How does a binder grip a surface where greasy side chains sit among acids, beside the exposed backbone of a β-strand? The site on this ABM domain-containing protein from Rhodobacterales posed that problem for a nanobody. Everything here came from modeled structures, so every effect on binding is a prediction.

Target sequence: MAQMMNCIKFKPKAGSHDALYKAIAIYLRDYPLPETVRLSAHDIGDGEHALIGFWGDLEDLADVLSNRIDNRFSDVIKPFVTPYPSGDEFQSFSGPGIDYNAFLESDD

Starting nanobody: QVQLVETGGGLVQAGGSLRLSCATSGFTSKLYVQGWYRQAPGKERELVASITTGGRTRYADSVKGRFTISRDNAKNTISLEMNSLKPDDTAVYYCNIIDISRFDQANWGQGTQVTVSS

The two are predicted to dock like this:
């Protein structure tokens, strides 16, 4: 119920696919996430990829972010991606889970 | 523009107390974590204490039982109450706010010096 989703989108440079994902794999090996986190990378079309994570709760995500202020993901991928027009190396969003099955139950 | 202003630093004797405050303006996200970090000369910056939207707090082992982070939502401030201060607590203290809804977009204050003398 307190699950959190985080999605990070980015635009890999042509020819940089293998180097990008090697850098990501090394980063995650050296800075491992809690065992409960499920993380996957996806090609989502139009030159964009997404790295999607499911976290046990807000507090787990907050702990990771608070402890990585000097080891940011944007620094890892910067050599291998084309920035968005905003100048950002990635765009991201996060949010709590919604248990849609809970709406099958009626209080009345 | 997100702005963070730290106050309350200074010189204090070992065993003494200080209270740091951090006022935040221009921040609009509803999912965030705020924190106090410190950096001593020649050392890496370290997390001292953090507080989430829901009020859960975390502390570095070196300050547990001596430091307390709190938040006043009406004033958009967080505070760090520091008791039983030691010379090893001497550092520049920084507050920040991280927008969890947009991953790790952090905003930092300029820092306030805390010096603990013997």
């Amino acid at each position: 119920m307190a699950q959190m989703m985080n999605c990070i989108k980015f635009k890999p440079k042509a020819g940089s696919h293998d180097a990008l994902y090697k850098a990501i794999a090394i980063y995650l090996r050296d800075y491992p996430l809690p065992e409960t986190v499920r993380l996957s990378a996806h090609d989502i079309g139009d030159g964009e990829h997404a790295l999607i994570g499911f976290w046990g709760d807000l507090e787990d995500l907050a702990d990771v972010l608070s402890n990585r202020i000097d080891n940011r993901f944007s620094d890892v991928i910067k050599p291998f991606v084309t920035p968005y027009p905003s100048g950002d190396e990635f765009q991201s969003f996060s949010g709590p889970g919604i248990d849609y099955n809970a709406f099958l139950e009626s209080d009345d | 523009q997100v702005q963070l202003v730290e106050t309350g630093g200074g010189l204090v004797q070992a065993g003494g107390s200080l209270r740091l405050s951090c006022a935040t303006s221009g921040f609009t996200s509803k999912l965030y974590v705020q924190g106090w970090y410190r950096q001593a000369p020649g050392k890496e910056r370290e997390l001292v204490a953090s507080i989430t939207t829901g009020g859960r707090t975390r502390y570095a082992d070196s300050v547990k039982g001596r430091f307390t982070i709190s938040r006043d939502n009406a004033k958009n401030t967080i505070s760090l109450e520091m008791n039983s201060l030691k010379p090893d607590d001497t550092a520049v203290y920084y507050c920040n706010i991280i927008d969890i809804s947009r991953f790790d977009q952090a905003n930092w204050g300029q820092g306030t010096q805390v010096t603990v003398s013997s």

Numbering runs sequentially along each chain, without an antibody scheme. Each candidate was made by mutating the reference, the best nanobody so far, and was compared with it.

The first candidate changed threonine 52 to asparagine in CDR2, where the threonine hydrogen-bonded to the target's Glu59 and rested against it. Predicted affinity decreased sharply, and no reliable pose emerged. Asparagine's longer reach may have fitted poorly so close to the target helix.

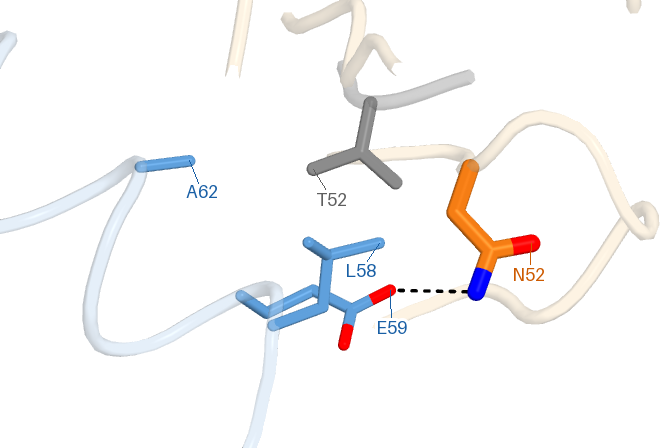
Threonine 52 to asparagine near target Leu58, Glu59 and Ala62, with the old side chain gray, the new one orange and target residues blue. These views use one predicted model apiece and draw its polar contacts as dashes; a bond that most other predictions lack is treated as absent in the text.

Next came arginine 56 to glutamate, isoleucine 100 to proline and phenylalanine 103 to leucine. Arg56 had touched target Glu59, while CDR3's Ile100 and Phe103 covered hydrophobic target residues including Leu58, Leu61, Leu65 and Ile8. The calculation strongly disfavored the combination and could not place it confidently. Charge repulsion, proline's missing backbone NH and the lost ring were all plausible causes.

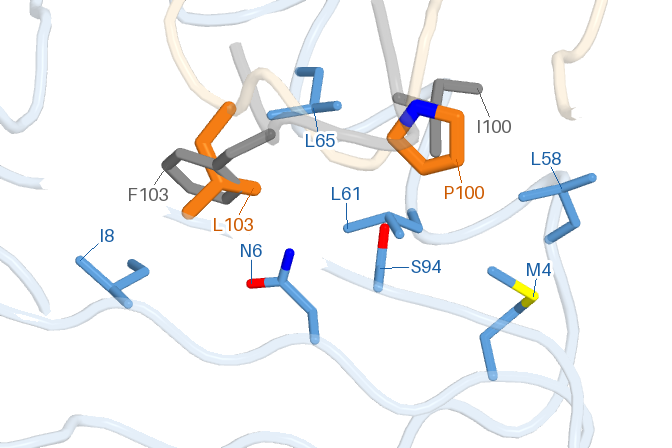
Phenylalanine 103 to leucine and isoleucine 100 to proline, with target Ile8, Leu58, Leu61, Leu65 and Ser94.

Another candidate combined arginine 56 to asparagine, serine 101 to tryptophan and phenylalanine 103 to lysine. Besides the Arg56 and Phe103 contacts, this involved Ser101, whose backbone paired with that of target Ser94. The modelled interaction became much weaker, with no dependable pose. Putting charge into a hydrophobic patch was one likely cost.

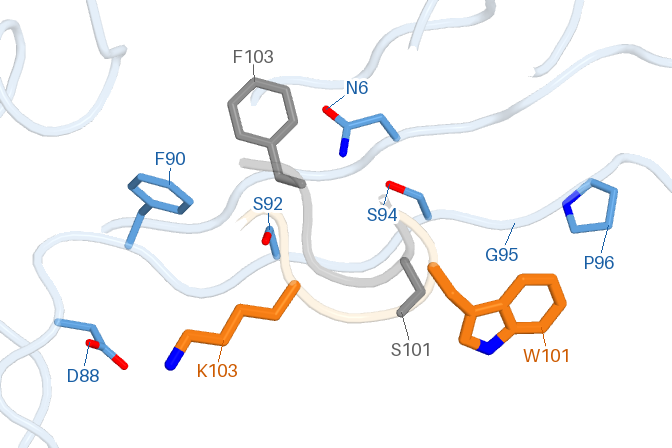
Phenylalanine 103 to lysine and serine 101 to tryptophan, laid onto the reference pose near target Asn6, Phe90, Ser92 and Ser94.

Valine 33 to methionine altered a CDR1 contact with target Ala62, alongside serine 101 to asparagine at the strand and phenylalanine 103 to tyrosine at the hydrophobic patch. Predicted affinity fell steeply, and the placement was uncertain. Methionine's length or tyrosine's hydroxyl may have been hard to accommodate.

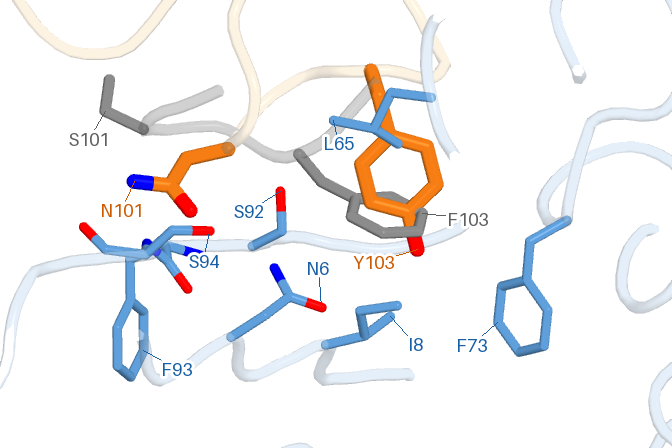
Phenylalanine 103 to tyrosine and serine 101 to asparagine, overlaid on the reference pose near target Ile8, Leu65, Phe73 and Ser94.

Serine 50 to alanine and threonine 52 to phenylalanine replaced hydroxyls that had grazed target Ser66 and bonded to target Glu59, respectively. This pair was heavily disfavored by the calculation, which found no convincing arrangement. A bulky ring unable to donate that hydrogen bond seemed the likelier problem.

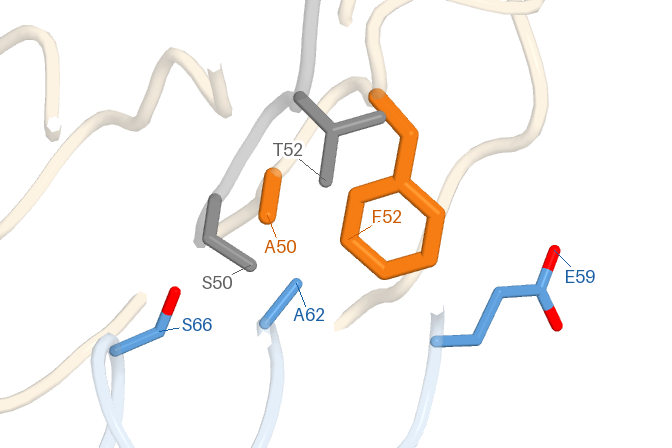
Threonine 52 to phenylalanine and serine 50 to alanine, with target Glu59, Ala62 and Ser66.

Arginine 58 to histidine tested a CDR2 salt bridge with target Asp63. Predicted affinity was essentially unchanged, and the reference stayed. Histidine hardly reached Asp63, but the binder's Phe103 and Asp104 gained contacts with target Phe73, perhaps compensating.

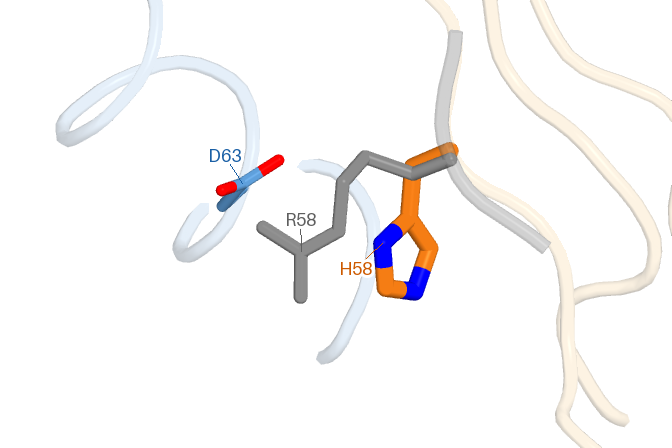
Arginine 58 to histidine beside target Asp63.

Threonine 52 to serine came with glycine 54 to threonine. Thr52 had bonded to target Glu59, whereas Gly54 had no lasting contact. The modelled interaction got stronger, and this became the reference. Both new hydroxyls bonded to Glu59, and the binder's Phe103 reached target Phe73. A second donor for the carboxylate plausibly helped, though neither mutation was tested alone.

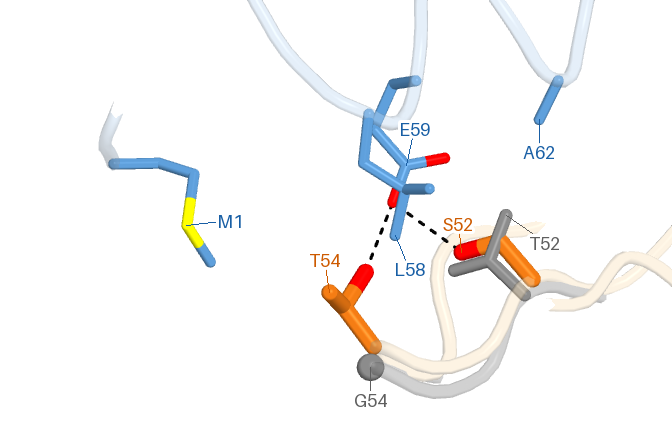
Threonine 52 to serine and glycine 54 to threonine near target Leu58, Glu59 and Ala62.

The following candidate carried serine 52 to asparagine, arginine 56 to serine and arginine 58 to asparagine, at positions contacting target Glu59 (the first two) and Asp63. Predicted affinity decreased. Ser56 and Asn58 hydrogen-bonded to those acids, but Asn52 only brushed Glu59. Losing Ser52's bond and two positive charges may have outweighed the replacements.

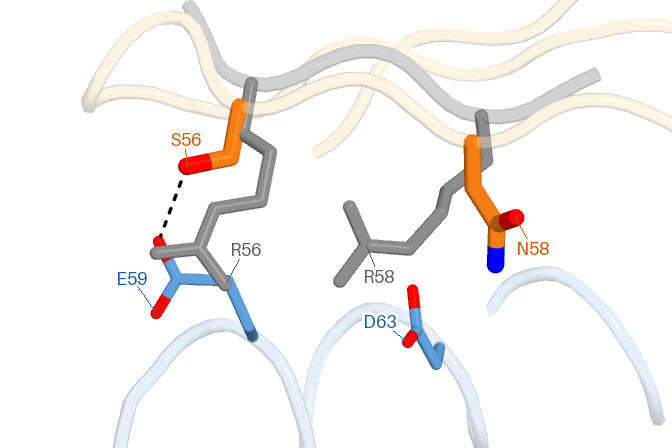
Arginine 58 to asparagine and arginine 56 to serine, with target Glu59 and Asp63.

Leucine 31 to phenylalanine, arginine 56 to lysine and serine 101 to lysine came next. On the target, Leu31 had skimmed the strand around Pro96, Arg56 touched Glu59, and Ser101 paired with Ser94. The modelled interaction weakened greatly. Phe31 settled against Pro96 and Lys56 formed a salt bridge with target Asp57, but positions 100 and 101 both lost their backbone bonds to Ser94, suggesting that CDR3 had loosened from the strand.

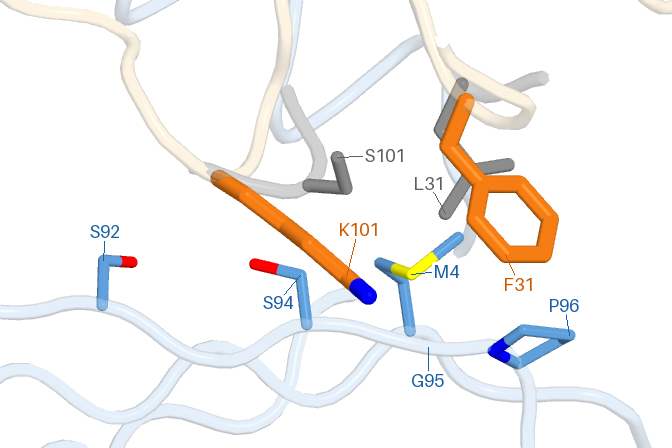
Leucine 31 to phenylalanine and serine 101 to lysine along target Ser92, Ser94, Gly95 and Pro96.

Threonine 53 to serine removed a methyl group from a CDR2 residue in faint contact with target Leu58. The calculation favored it, making it the reference. Ser53 remained just as peripheral, while the binder's Phe103 gained target Leu61 and other contacts lapsed. The local contacts did not explain the gain.

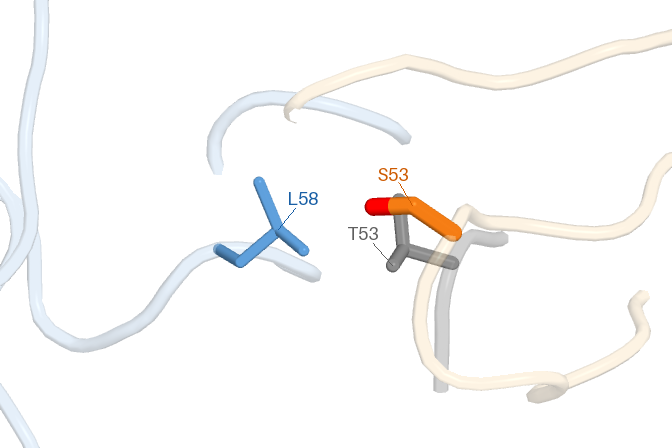
Threonine 53 to serine beside target Leu58.

Serine 52 to threonine and threonine 54 to glutamine changed both donors to target Glu59, while arginine 102 to phenylalanine replaced a donor to the backbone of target Ser92. Predicted affinity dropped substantially, leaving no trustworthy pose. Threonine had served at 52 before, so suspicion fell more on the other two mutations or their combination.

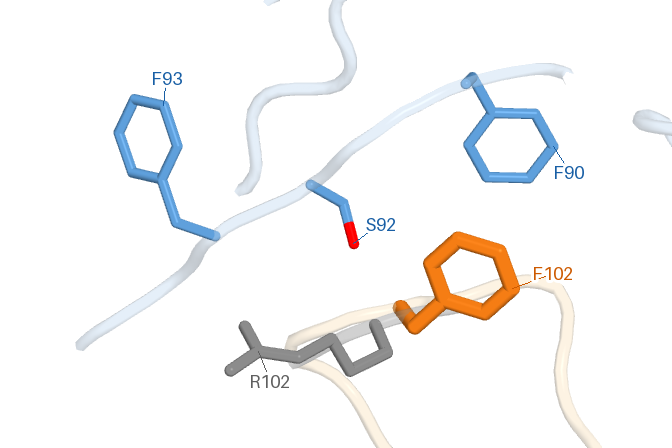
Arginine 102 to phenylalanine near target Phe90, Ser92 and Phe93.

Serine 52 to glutamine and serine 53 to arginine lengthened the side chains bonding to target Glu59 and grazing target Leu58. The calculation strongly disfavored them and settled on no clear pose. Crowding against the helix was a reasonable explanation.

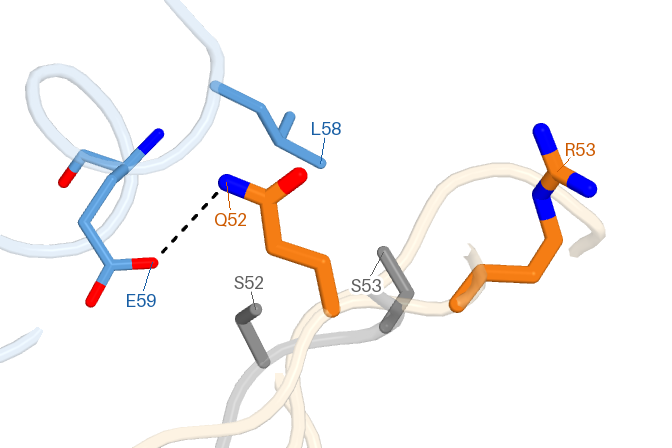
Serine 52 to glutamine and serine 53 to arginine, facing target Leu58 and Glu59.

Another candidate joined threonine 54 to asparagine, serine 101 to arginine and arginine 102 to lysine. In the reference, Thr54 bonded to target Glu59, Ser101's backbone to target Ser92 and Phe93, and Arg102 to Ser92's backbone. Predicted affinity increased, and all three were carried forward. Asn54 kept the Glu59 bond and touched target Leu58, Arg101 kept the Ser92 bond, and Lys102 made little contact. The binder's Asp104 gained bonds to the backbone of target Phe73 and Ser74, so a repositioned CDR3 may have contributed.

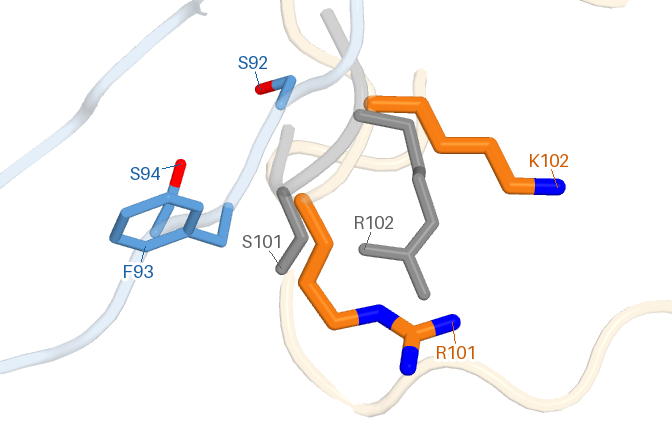
Serine 101 to arginine and arginine 102 to lysine beside target Ser92, Phe93 and Ser94.

Isoleucine 98 to phenylalanine enlarged a CDR3 side chain lying against target Leu65. The modelled interaction strengthened, giving a new reference. The ring spanned target Leu65, Ser66 and Ile69. That broader coverage apparently outweighed a cost at target Asp70, which lost its salt bridge to the binder's Arg45 and came near the binder's like-charged Glu44.

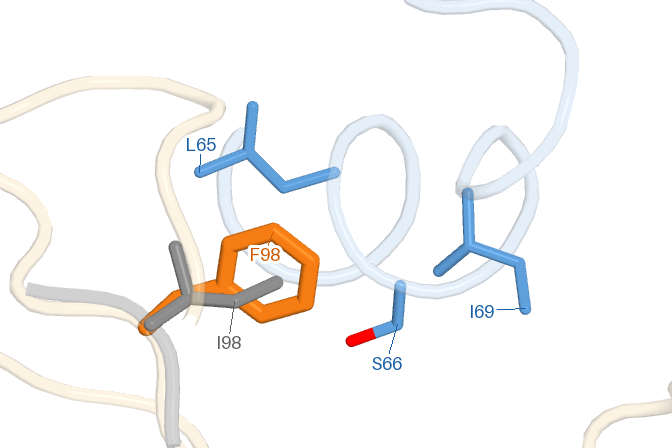
Isoleucine 98 to phenylalanine against target Leu65, Ser66 and Ile69.

Serine 52 to asparagine and arginine 58 to lysine revisited the hydrogen bond to target Glu59 and the salt bridge to target Asp63. A large decrease in predicted affinity followed. Asn52 still bonded to Glu59, and Lys58 bridged target Asp60 and Asp63, but Asn54 lost its Glu59 bond and Ile100 left target Ala62. The new residues may have displaced their neighbors.

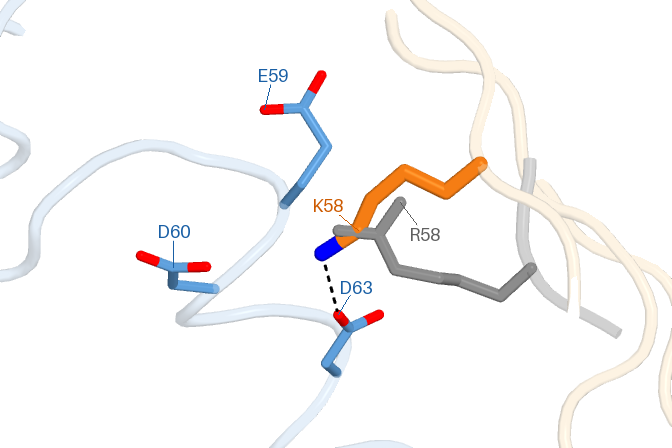
Arginine 58 to lysine near target Glu59, Asp60 and Asp63.

Phenylalanine 98 to leucine replaced the ring covering target Leu65, Ser66 and Ile69. The modelled interaction got weaker. Leucine kept Leu65 and Ile69 but missed Ser66. Although the Asp70 salt bridge returned and the like-charge contact disappeared, coverage of the helix seemed to matter more.

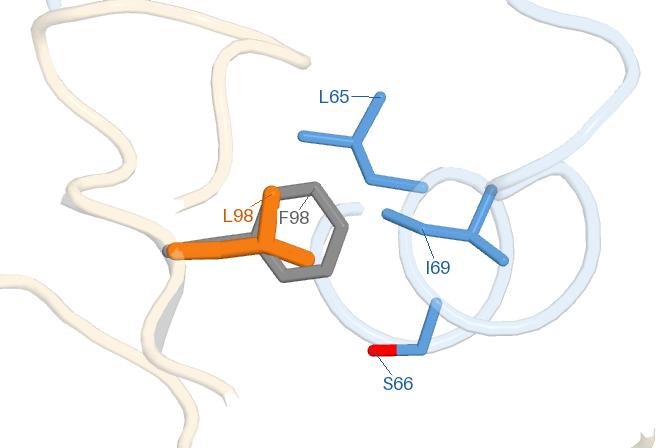
Phenylalanine 98 to leucine against target Leu65, Ser66 and Ile69.

The best design overall was therefore the Phe98 reference, which also carried Ser52, Ser53, Asn54, Arg101 and Lys102. The calculation favored it far above the start and modelled its interface confidently.

Final nanobody: QVQLVETGGGLVQAGGSLRLSCATSGFTSKLYVQGWYRQAPGKERELVASISSNGRTRYADSVKGRFTISRDNAKNTISLEMNSLKPDDTAVYYCNIFDIRKFDQANWGQGTQVTVSS

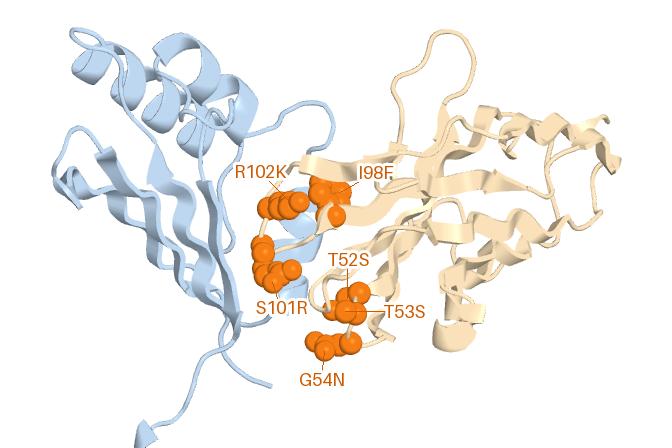
The final complex, with the target pale blue, the binder pale orange and mutated side chains as orange spheres.

For this target, the predictions favored a hydrophobic CDR3 core: an aromatic ring at 98 over the helix, Ile100 against target Leu58, Leu61 and Ala62, and Phe103 among target Ile8, Leu65, Phe73 and Phe90. Every candidate replacing Phe103 fared badly, though always with other mutations. The best design also kept backbone bonds from positions 100 and 101 to the target strand, bonded Asp104 and Gln105 to target Ser74, and set framework Tyr37, Arg45, Leu47 and Trp108 against target Ser66 and Ile69.

Around target Glu59, the predictions favored a small hydroxyl at 52, a compact donor at 54 and serine at 53. Arg56 and Arg58 complemented the nearby acids, although histidine was tolerated at 58. They argued against anything larger than threonine at 52, and against adding salt bridges at the expense of hydrophobic coverage or backbone pairing.